The target was a thioesterase domain-containing protein from Desulfovibrio, possibly a single domain of it. The site lay across several β-strands and an adjoining loop, and the binder was a nanobody. All structures and binding effects described here were predicted by computation, and none was measured in a laboratory.

Target sequence: MNDYLTAVMRDTQDVNPVLNHLGIRVEQAENGTARLRLDASEHVAQGAGMTAGGIIATLLDEAMAHAVLSALNGHTRTATIDMHVQYLSGVRPGTVLHAEAQVVKNGSSIAFVRAQATTPQGKVAATATASFFLS

Starting nanobody: QVQLVESGGGLVQAGGSLRLSCAASGYELDKYNFGWFRQAPGKEREGVAAMSSSRGITLYADSVKGRFTISRDKGKNTVYLQMDSLKPEDTATYYCAAWTLSDDSDDKVQWGQGTQVTVSS

This is the structural model for those sequences.
């Protein structure tokens, strides 16, 4: 288990400040998968009152990064190289989004990952794919 | 047909420099991420440098940061790895690789055949 993953999943964590700032928690990260939760408060809403698309993209990116970190073997660092996000439906403040990510192919130095964010009703708000550099 | 062909490897003394070239025949350089990877005998292949398709992101392994630079020349359709301050630990076969998220095949990374770099002490 990566020391970071142990720390970030504590009830109170101080190793990933962007998660705290945005109201994101890591619920599970193991075996090349991760699940993160965003409490979509009004402080992450954009000017028309919906959850900002960039915040949903951050949730997806963090979910994919944590999935990669949970499958590291011999590597200690990862970074997003590129990411594609498709937005499928809007998200109103006052709900929860779950992002689930899975490493699709884990090469020795490039990981390919995908994720989706869903509402409690099971509606897919957005999907993403990405590649990650492992070093 | 697309093809990656590395060149520019060789024998160099520690402290020296080499520039590797990867001729990317058939690639649109703006559509692909590119990277340099290396493998020493008895070790797993490791990432050395990567460049996103937009060129907004370049990434380096800690062991080469500050010494190696990835770049490209669209006019020559070529990706480069400038290697300065070479160390014996940099001895390896170096591979060029290309990938894109819009490729939905199971084998997403395309590899060159490799070029040998040997750094003598």
């Amino acid at each position: 288990m990566n020391d970071y993953l142990t720390a970030v999943m504590r009830d109170t964590q101080d190793v990933n400040p962007v998660l705290n700032h945005l109201g994101i928690r890591v619920e599970q990260a193991e075996n090349g998968t991760a699940r993160l939760r965003l409490d979509a408060s009004e402080h992450v809403a954009q000017g028309a009152g919906m959850t900002a698309g960039g915040i949903i993209a951050t949730l997806l990116d963090e979910a994919m990064a944590h999935a990669v970190l949970s499958a590291l073997n011999g590597h200690t660092r990862t970074a997003t190289i590129d990411m594609h996000v498709q937005y499928l439906s809007g998200v109103r403040p006052g709900t929860v989004l779950h992002a689930e990510a899975q490493v699709v192919k884990n090469g020795s130095s490039i990981a390919f990952v995908r994720a989706q964010a869903t509402t409690p009703q099971g509606k897919v708000a957005a999907t993403a794919t990405a590649s990650f550099f492992l070093s | 047909q697309v093809q990656l062909v590395e060149s520019g490897g060789g024998l160099v003394q520690a402290g020296g420099s080499l520039r590797l070239s990867c001729a990317a025949s058939g690639y649109e350089l703006d559509k692909y991420n590119f990277g340099w990877f290396r493998q020493a005998p008895g070790k797993e292949r490791e990432g050395v440098a990567a460049m996103s398709s937009s060129r907004g992101i370049t990434l380096y392994a800690d062991s080469v940061k500050g010494r190696f630079t990835i770049s490209r020349d669209k006019g020559k359709n070529t990706v480069y790895l400038q290697m300065d301050s070479l160390k014996p630990e940099d001895t390896a076969t170096y591979y060029c690789a290309a990938w894109t998220l819009s490729d939905d095949s199971d084998d997403k990374v395309q590899w060159g055949q490799g070029t040998q770099v040997t750094v003598s002490s």

Numbering is sequential along each chain, not by an antibody scheme. All mutations were in the binder, and each design was compared with the working design, the best up to that point.

The first design combined p.Ser52Thr, p.Ile57Arg and p.Asp107Glu. In CDR2, Ser52 rested against target Ile81 and Ile57 grazed it, while Asp107 in CDR3 formed a salt bridge with target Lys105. The predicted hold on the target was about the same, and the mutations were not kept. Thr52 and Glu107 preserved the old contacts, as conservative replacements often do, and Arg57 hydrogen-bonded to the backbone of target Thr80 without net benefit.

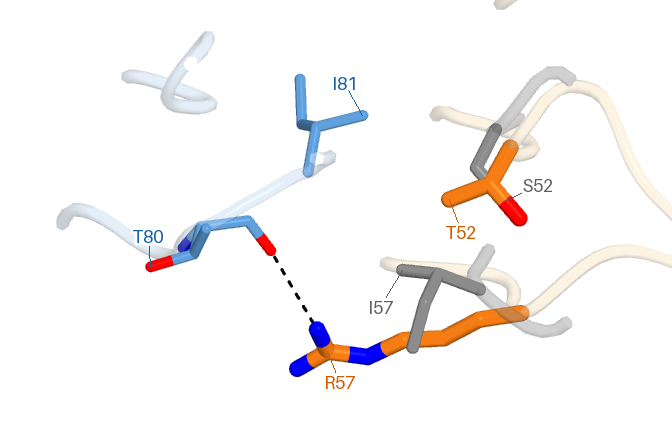
Mutations p.Ile57Arg and p.Ser52Thr beside target Thr80 and Ile81, with old side chains gray, new ones orange and target residues blue. These views use one predicted model apiece and draw its polar contacts as dashes; the text counts only contacts that most of the models share.

The next design paired p.Asn33Tyr with p.Ala50Leu. Asn33 in CDR1 touched target Ile81 and hydrogen-bonded to target Asp82, and Ala50 in CDR2 lay against target Phe133. Adding these mutations was expected to make binding much weaker. No reliable pose emerged, although the larger side chains may have crowded the interface.

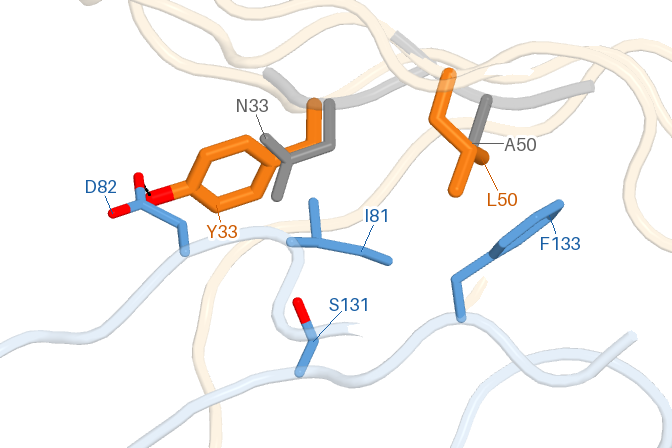
Mutations p.Asn33Tyr and p.Ala50Leu with target Ile81, Asp82 and Phe133.

Mutations p.Leu59Met, p.Trp99His and p.Lys108Tyr followed. Leu59 in CDR2 contacted target Ala79 and Phe133. In CDR3, Trp99 covered target Ile81, Ile110 and Phe112 and hydrogen-bonded to target Ser131, while Lys108 touched target Phe112. The computed consequence was greatly weakened binding. The binder could not be placed with confidence, but histidine plausibly covered too little of this hydrophobic patch.

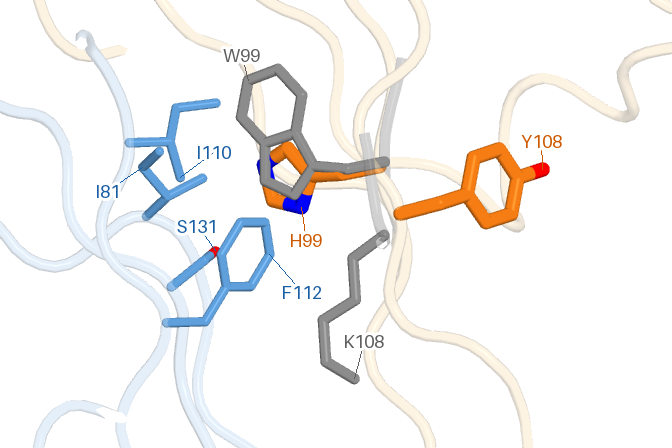
Mutations p.Trp99His and p.Lys108Tyr with target Ile81, Ile110 and Phe112.

Another design replaced the same tryptophan through p.Trp99Val and added p.Asp106Ala, at a CDR3 residue whose backbone bonded to target Lys105. Where these mutations were made, modelled affinity fell sharply. The pose was uncertain, so loss of the broad indole ring was only a possible cause.

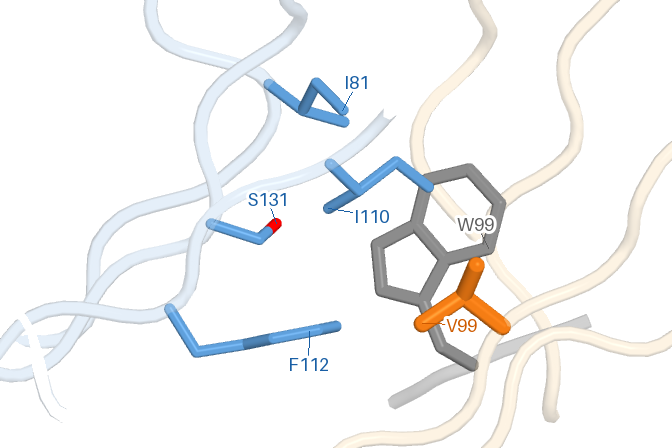
Mutation p.Trp99Val with target Ile81, Ile110, Phe112 and Ser131.

Next, p.Asn33Trp altered the binder's contact with target Ile81 and Asp82, and p.Leu101Glu replaced a CDR3 leucine lying against target Asp82, Met83, Phe112 and Ala130. This design was flagged as probably far looser than the working design in the predictions. It gave no dependable pose. Tryptophan may have been too bulky, or glutamate repelled by target Asp82.

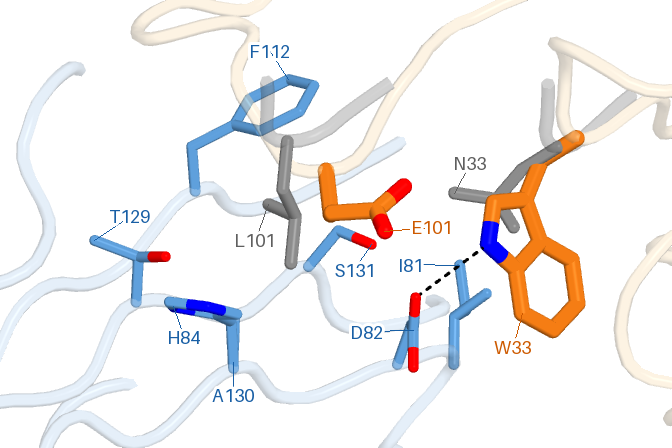
Mutations p.Leu101Glu and p.Asn33Trp with target Ile81, Asp82, Phe112 and Ala130.

Mutations p.Trp99Ile, p.Leu101Asn and p.Lys108Val changed CDR3 residues that all touched target Phe112. The predicted hold was far looser, so the starting nanobody remained the working design. Contacts could not be assigned, but the loss of nonpolar surface was a likely contributor.

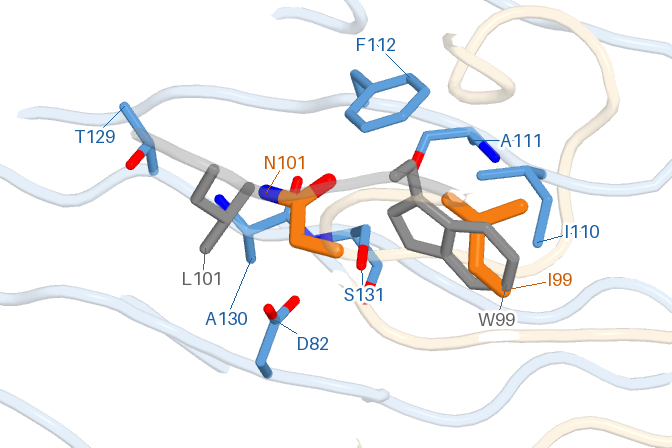
Mutations p.Leu101Asn and p.Trp99Ile, overlaid on the earlier pose, with target Asp82, Ile110 and Phe112.

The following design carried p.Ser53Lys, p.Asp104Glu and p.Asp106Glu. Ser53 in CDR2 and Asp104 in CDR3 had no stable partners, while Asp106 made its backbone bond to target Lys105. Adding these mutations was expected to tighten binding, and this became the working design. Glu104 formed a salt bridge with target Arg114, Glu106 hydrogen-bonded to the backbone of target Ser108, Ser109 and Ile110, and Lys53 stayed unengaged. An extra methylene probably brought each carboxylate within reach of its partners, although neither mutation was tested alone.

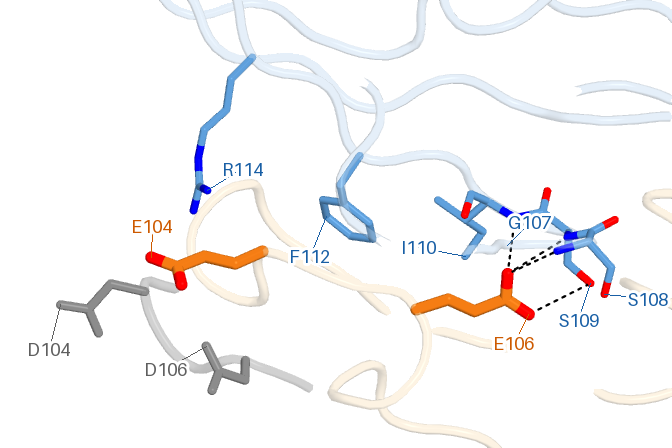
Mutations p.Asp106Glu and p.Asp104Glu, with the old binder overlaid on the new pose, beside target Gly107 to Ile110 and Arg114.

In CDR3, p.Asp103Ala and p.Val109Phe came next. Asp103 by then lay against target Phe112, and Val109 against target Ile110 and Phe112. The computed consequence was strengthened binding, and both were carried forward. Phe109 kept the valine's partners, Ala103 only brushed target Phe112, and binder Lys53 gained a salt bridge with target Asp82. The hydrophobic patch may have favored the larger ring, the removal of a nearby charge, or both.

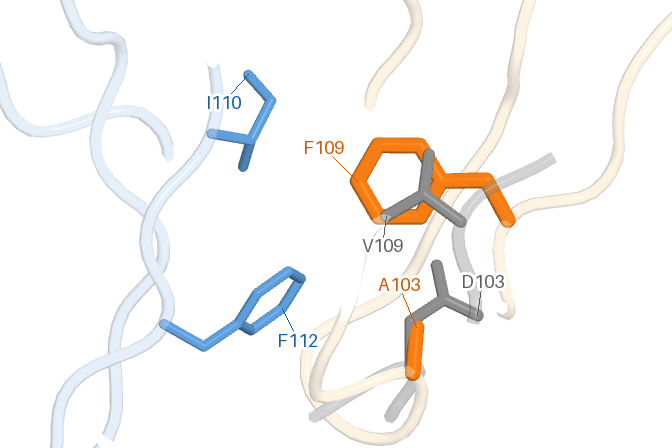
Mutations p.Val109Phe and p.Asp103Ala with target Ile110 and Phe112.

Mutations p.Phe34Thr, p.Gly56Ser and p.Asp107Ser changed one residue in each CDR, none then in steady contact with the target. Modelled affinity was roughly preserved, and the working design stood. The replacements also found no partners, which probably explained the lack of effect.

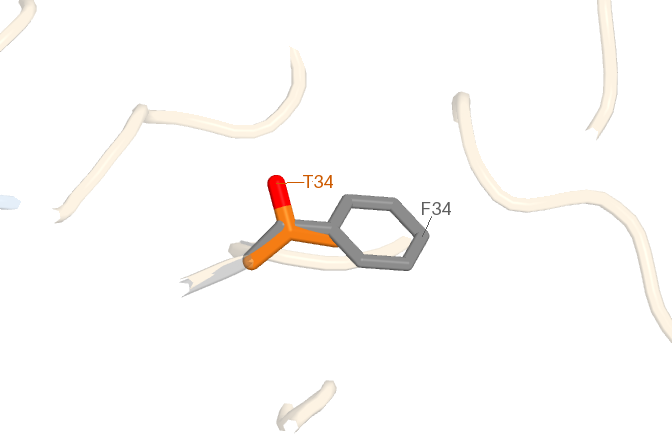
Mutation p.Phe34Thr, with no target residue near enough to draw.

The next pair was p.Ala50Glu and p.Glu104Tyr. Ala50 sat against target Phe133, while Glu104 in this model only skimmed target Val104, Lys105 and Phe112. Prediction flagged the pair as much looser than the working design. Tyr104 remained marginal, Glu50 pressed against target Ile110 and Phe133, and binder Lys53 lost its salt bridge. Burying a larger, charged group among hydrophobic side chains was the likeliest cost.

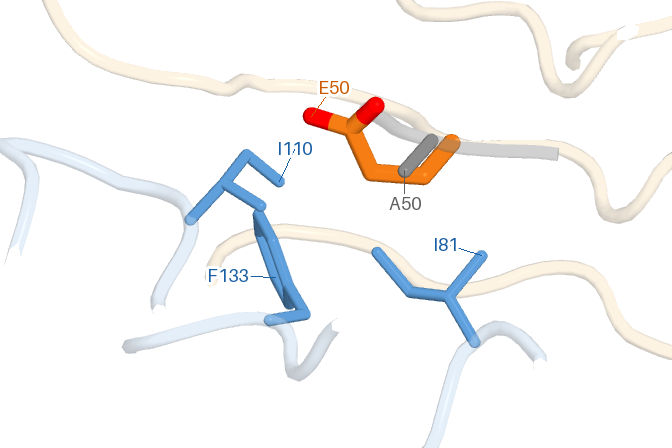
Mutation p.Ala50Glu with target Ile81, Ile110 and Phe133.

Another design combined p.Asn33Ala, p.Arg55Gly and p.Ile57Arg. Asn33 still contacted target Ile81 and Asp82, Arg55 in CDR2 had no stable partner, and Ile57 grazed target Thr80. The predicted hold was tighter, and all three entered the working design. Ala33 made little contact, Gly55 remained unengaged, and Arg57 bonded to the backbone of target Thr80. Binder Lys53 exchanged its salt bridge with target Asp82 for a backbone hydrogen bond. Because Arg57 had made the same bond earlier without net gain, the smaller residues at 33 or 55 may have mattered, but the contacts did not settle this.

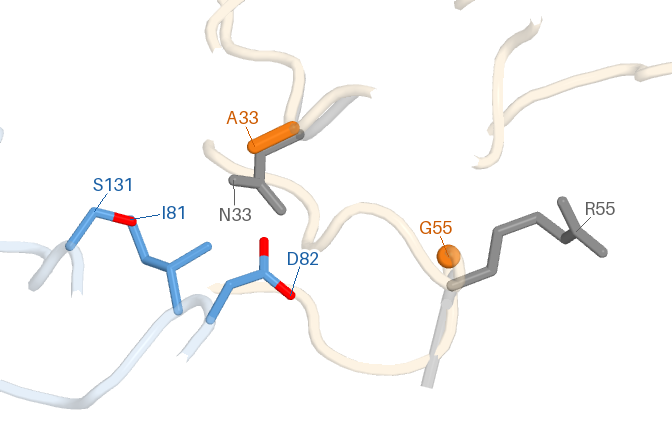
Mutations p.Asn33Ala and p.Arg55Gly with target Ile81, Asp82 and Ser131.

Mutations p.Met51Ile, p.Leu59Phe and p.Trp99Ile were then introduced. Met51 in CDR2 brushed target Ile81, Leu59 contacted target Ala79, Ile81 and Phe133, and Trp99 covered target Ile110 and Phe112. Adding them was expected to make binding much weaker. Ile51 had no steady contact, Phe59 additionally reached target Thr80, and Ile99 lost target Phe112. This again suggested that position 99 needed a large ring.

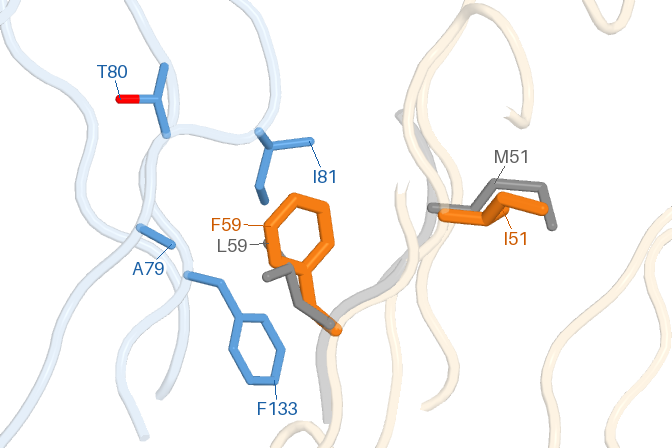
Mutations p.Leu59Phe and p.Met51Ile with target Ala79, Thr80, Ile81 and Phe133.

A further design carried p.Ala50Val, p.Lys53Arg and p.Leu101Asn. Ala50 touched target Phe133, Lys53 engaged target Asp82, and Leu101 lay against target Met83, His84, Ala130 and Ser131. The computed consequence was weakened binding. Val50 added contact with target Ile81, Arg53 behaved like the lysine, and Asn101 hydrogen-bonded to target Asp82, Thr129 and Ser131. Those bonds may not have repaid the cost of desolvating an amide and losing the leucine's packing.

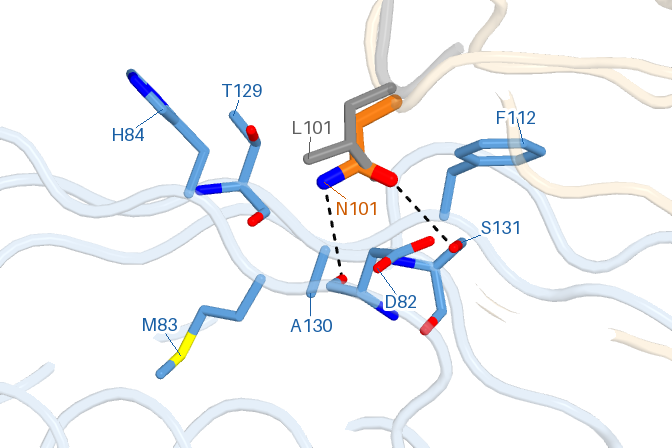
Mutation p.Leu101Asn with target Asp82, Met83, His84, Thr129 and Ser131.

Mutation p.Leu101Lys replaced the same leucine, alongside p.Glu106Leu at the glutamate bonded to target Ser108, Ser109 and Ile110. Where both were made, modelled affinity dropped steeply. Lys101 touched only target Thr129 and Ala130, and Leu106 only target Lys105. A leucine side chain cannot accept the loop's hydrogen bonds, and lysine probably suited the packed position at 101 poorly.

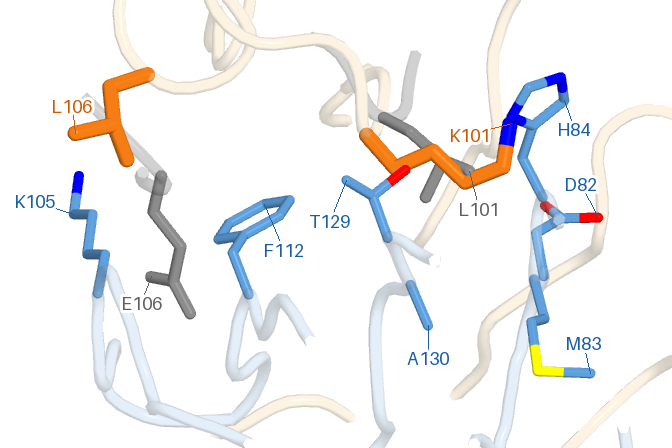
Mutations p.Leu101Lys and p.Glu106Leu with target Met83, His84, Lys105 and Ala130.

Within CDR3, p.Thr100Met, p.Ala103Leu and p.Ser105Tyr were combined. Thr100 grazed target Phe112, Ala103 rested on it, and Ser105 contacted target Lys105. The design was flagged as probably far looser in predicted binding. Met100 and Tyr105 had no steady contacts, Leu103 only skimmed target Arg114 and Thr129, and binder Glu104 lost its salt bridge. The added bulk may have displaced the loop.

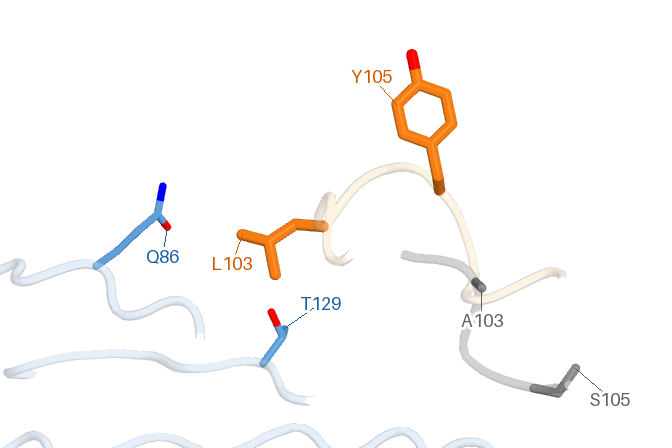
Mutations p.Ala103Leu and p.Ser105Tyr, with the old binder overlaid on the new pose, beside target Gln86 and Thr129.

The best design overall therefore carried p.Asn33Ala, p.Ser53Lys, p.Arg55Gly, p.Ile57Arg, p.Asp103Ala, p.Asp104Glu, p.Asp106Glu and p.Val109Phe. It was predicted to bind far better than the starting nanobody, through a confidently modelled interface.

Final sequence: QVQLVESGGGLVQAGGSLRLSCAASGYELDKYAFGWFRQAPGKEREGVAAMSKSGGRTLYADSVKGRFTISRDKGKNTVYLQMDSLKPEDTATYYCAAWTLSAESEDKFQWGQGTQVTVSS

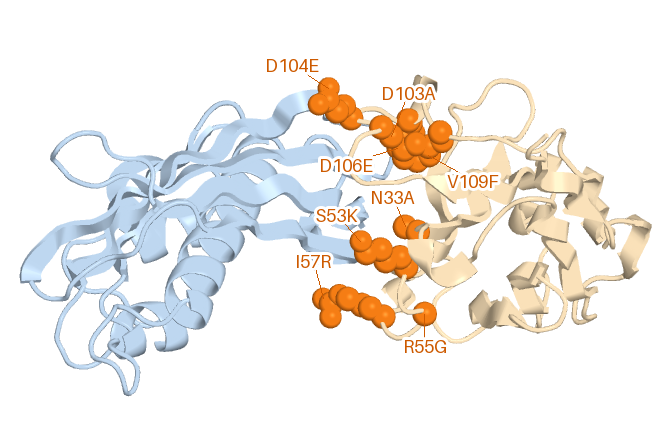
The final complex, with the target pale blue, the binder pale orange and side chains that differ from the start as orange spheres.

Taken together, the predictions favored a hydrophobic center: binder Trp99 and Phe109 over target Ile110 and Phe112, Leu101 against target Met83 and Ala130, and Ala50 and Leu59 on target Phe133. Around it they favored polar side chains with reach, notably Glu106 at the backbone of target Ser108 to Ile110 and Glu104 near target Arg114, along with small residues at binder positions 33 and 103. They disfavored designs that shrank Trp99, made position 101 polar or charged, removed the carboxylate at 106, or added bulk at 33, 50 or around 103 and 105. Since mutations always came in groups, each preference for a single position remained an inference.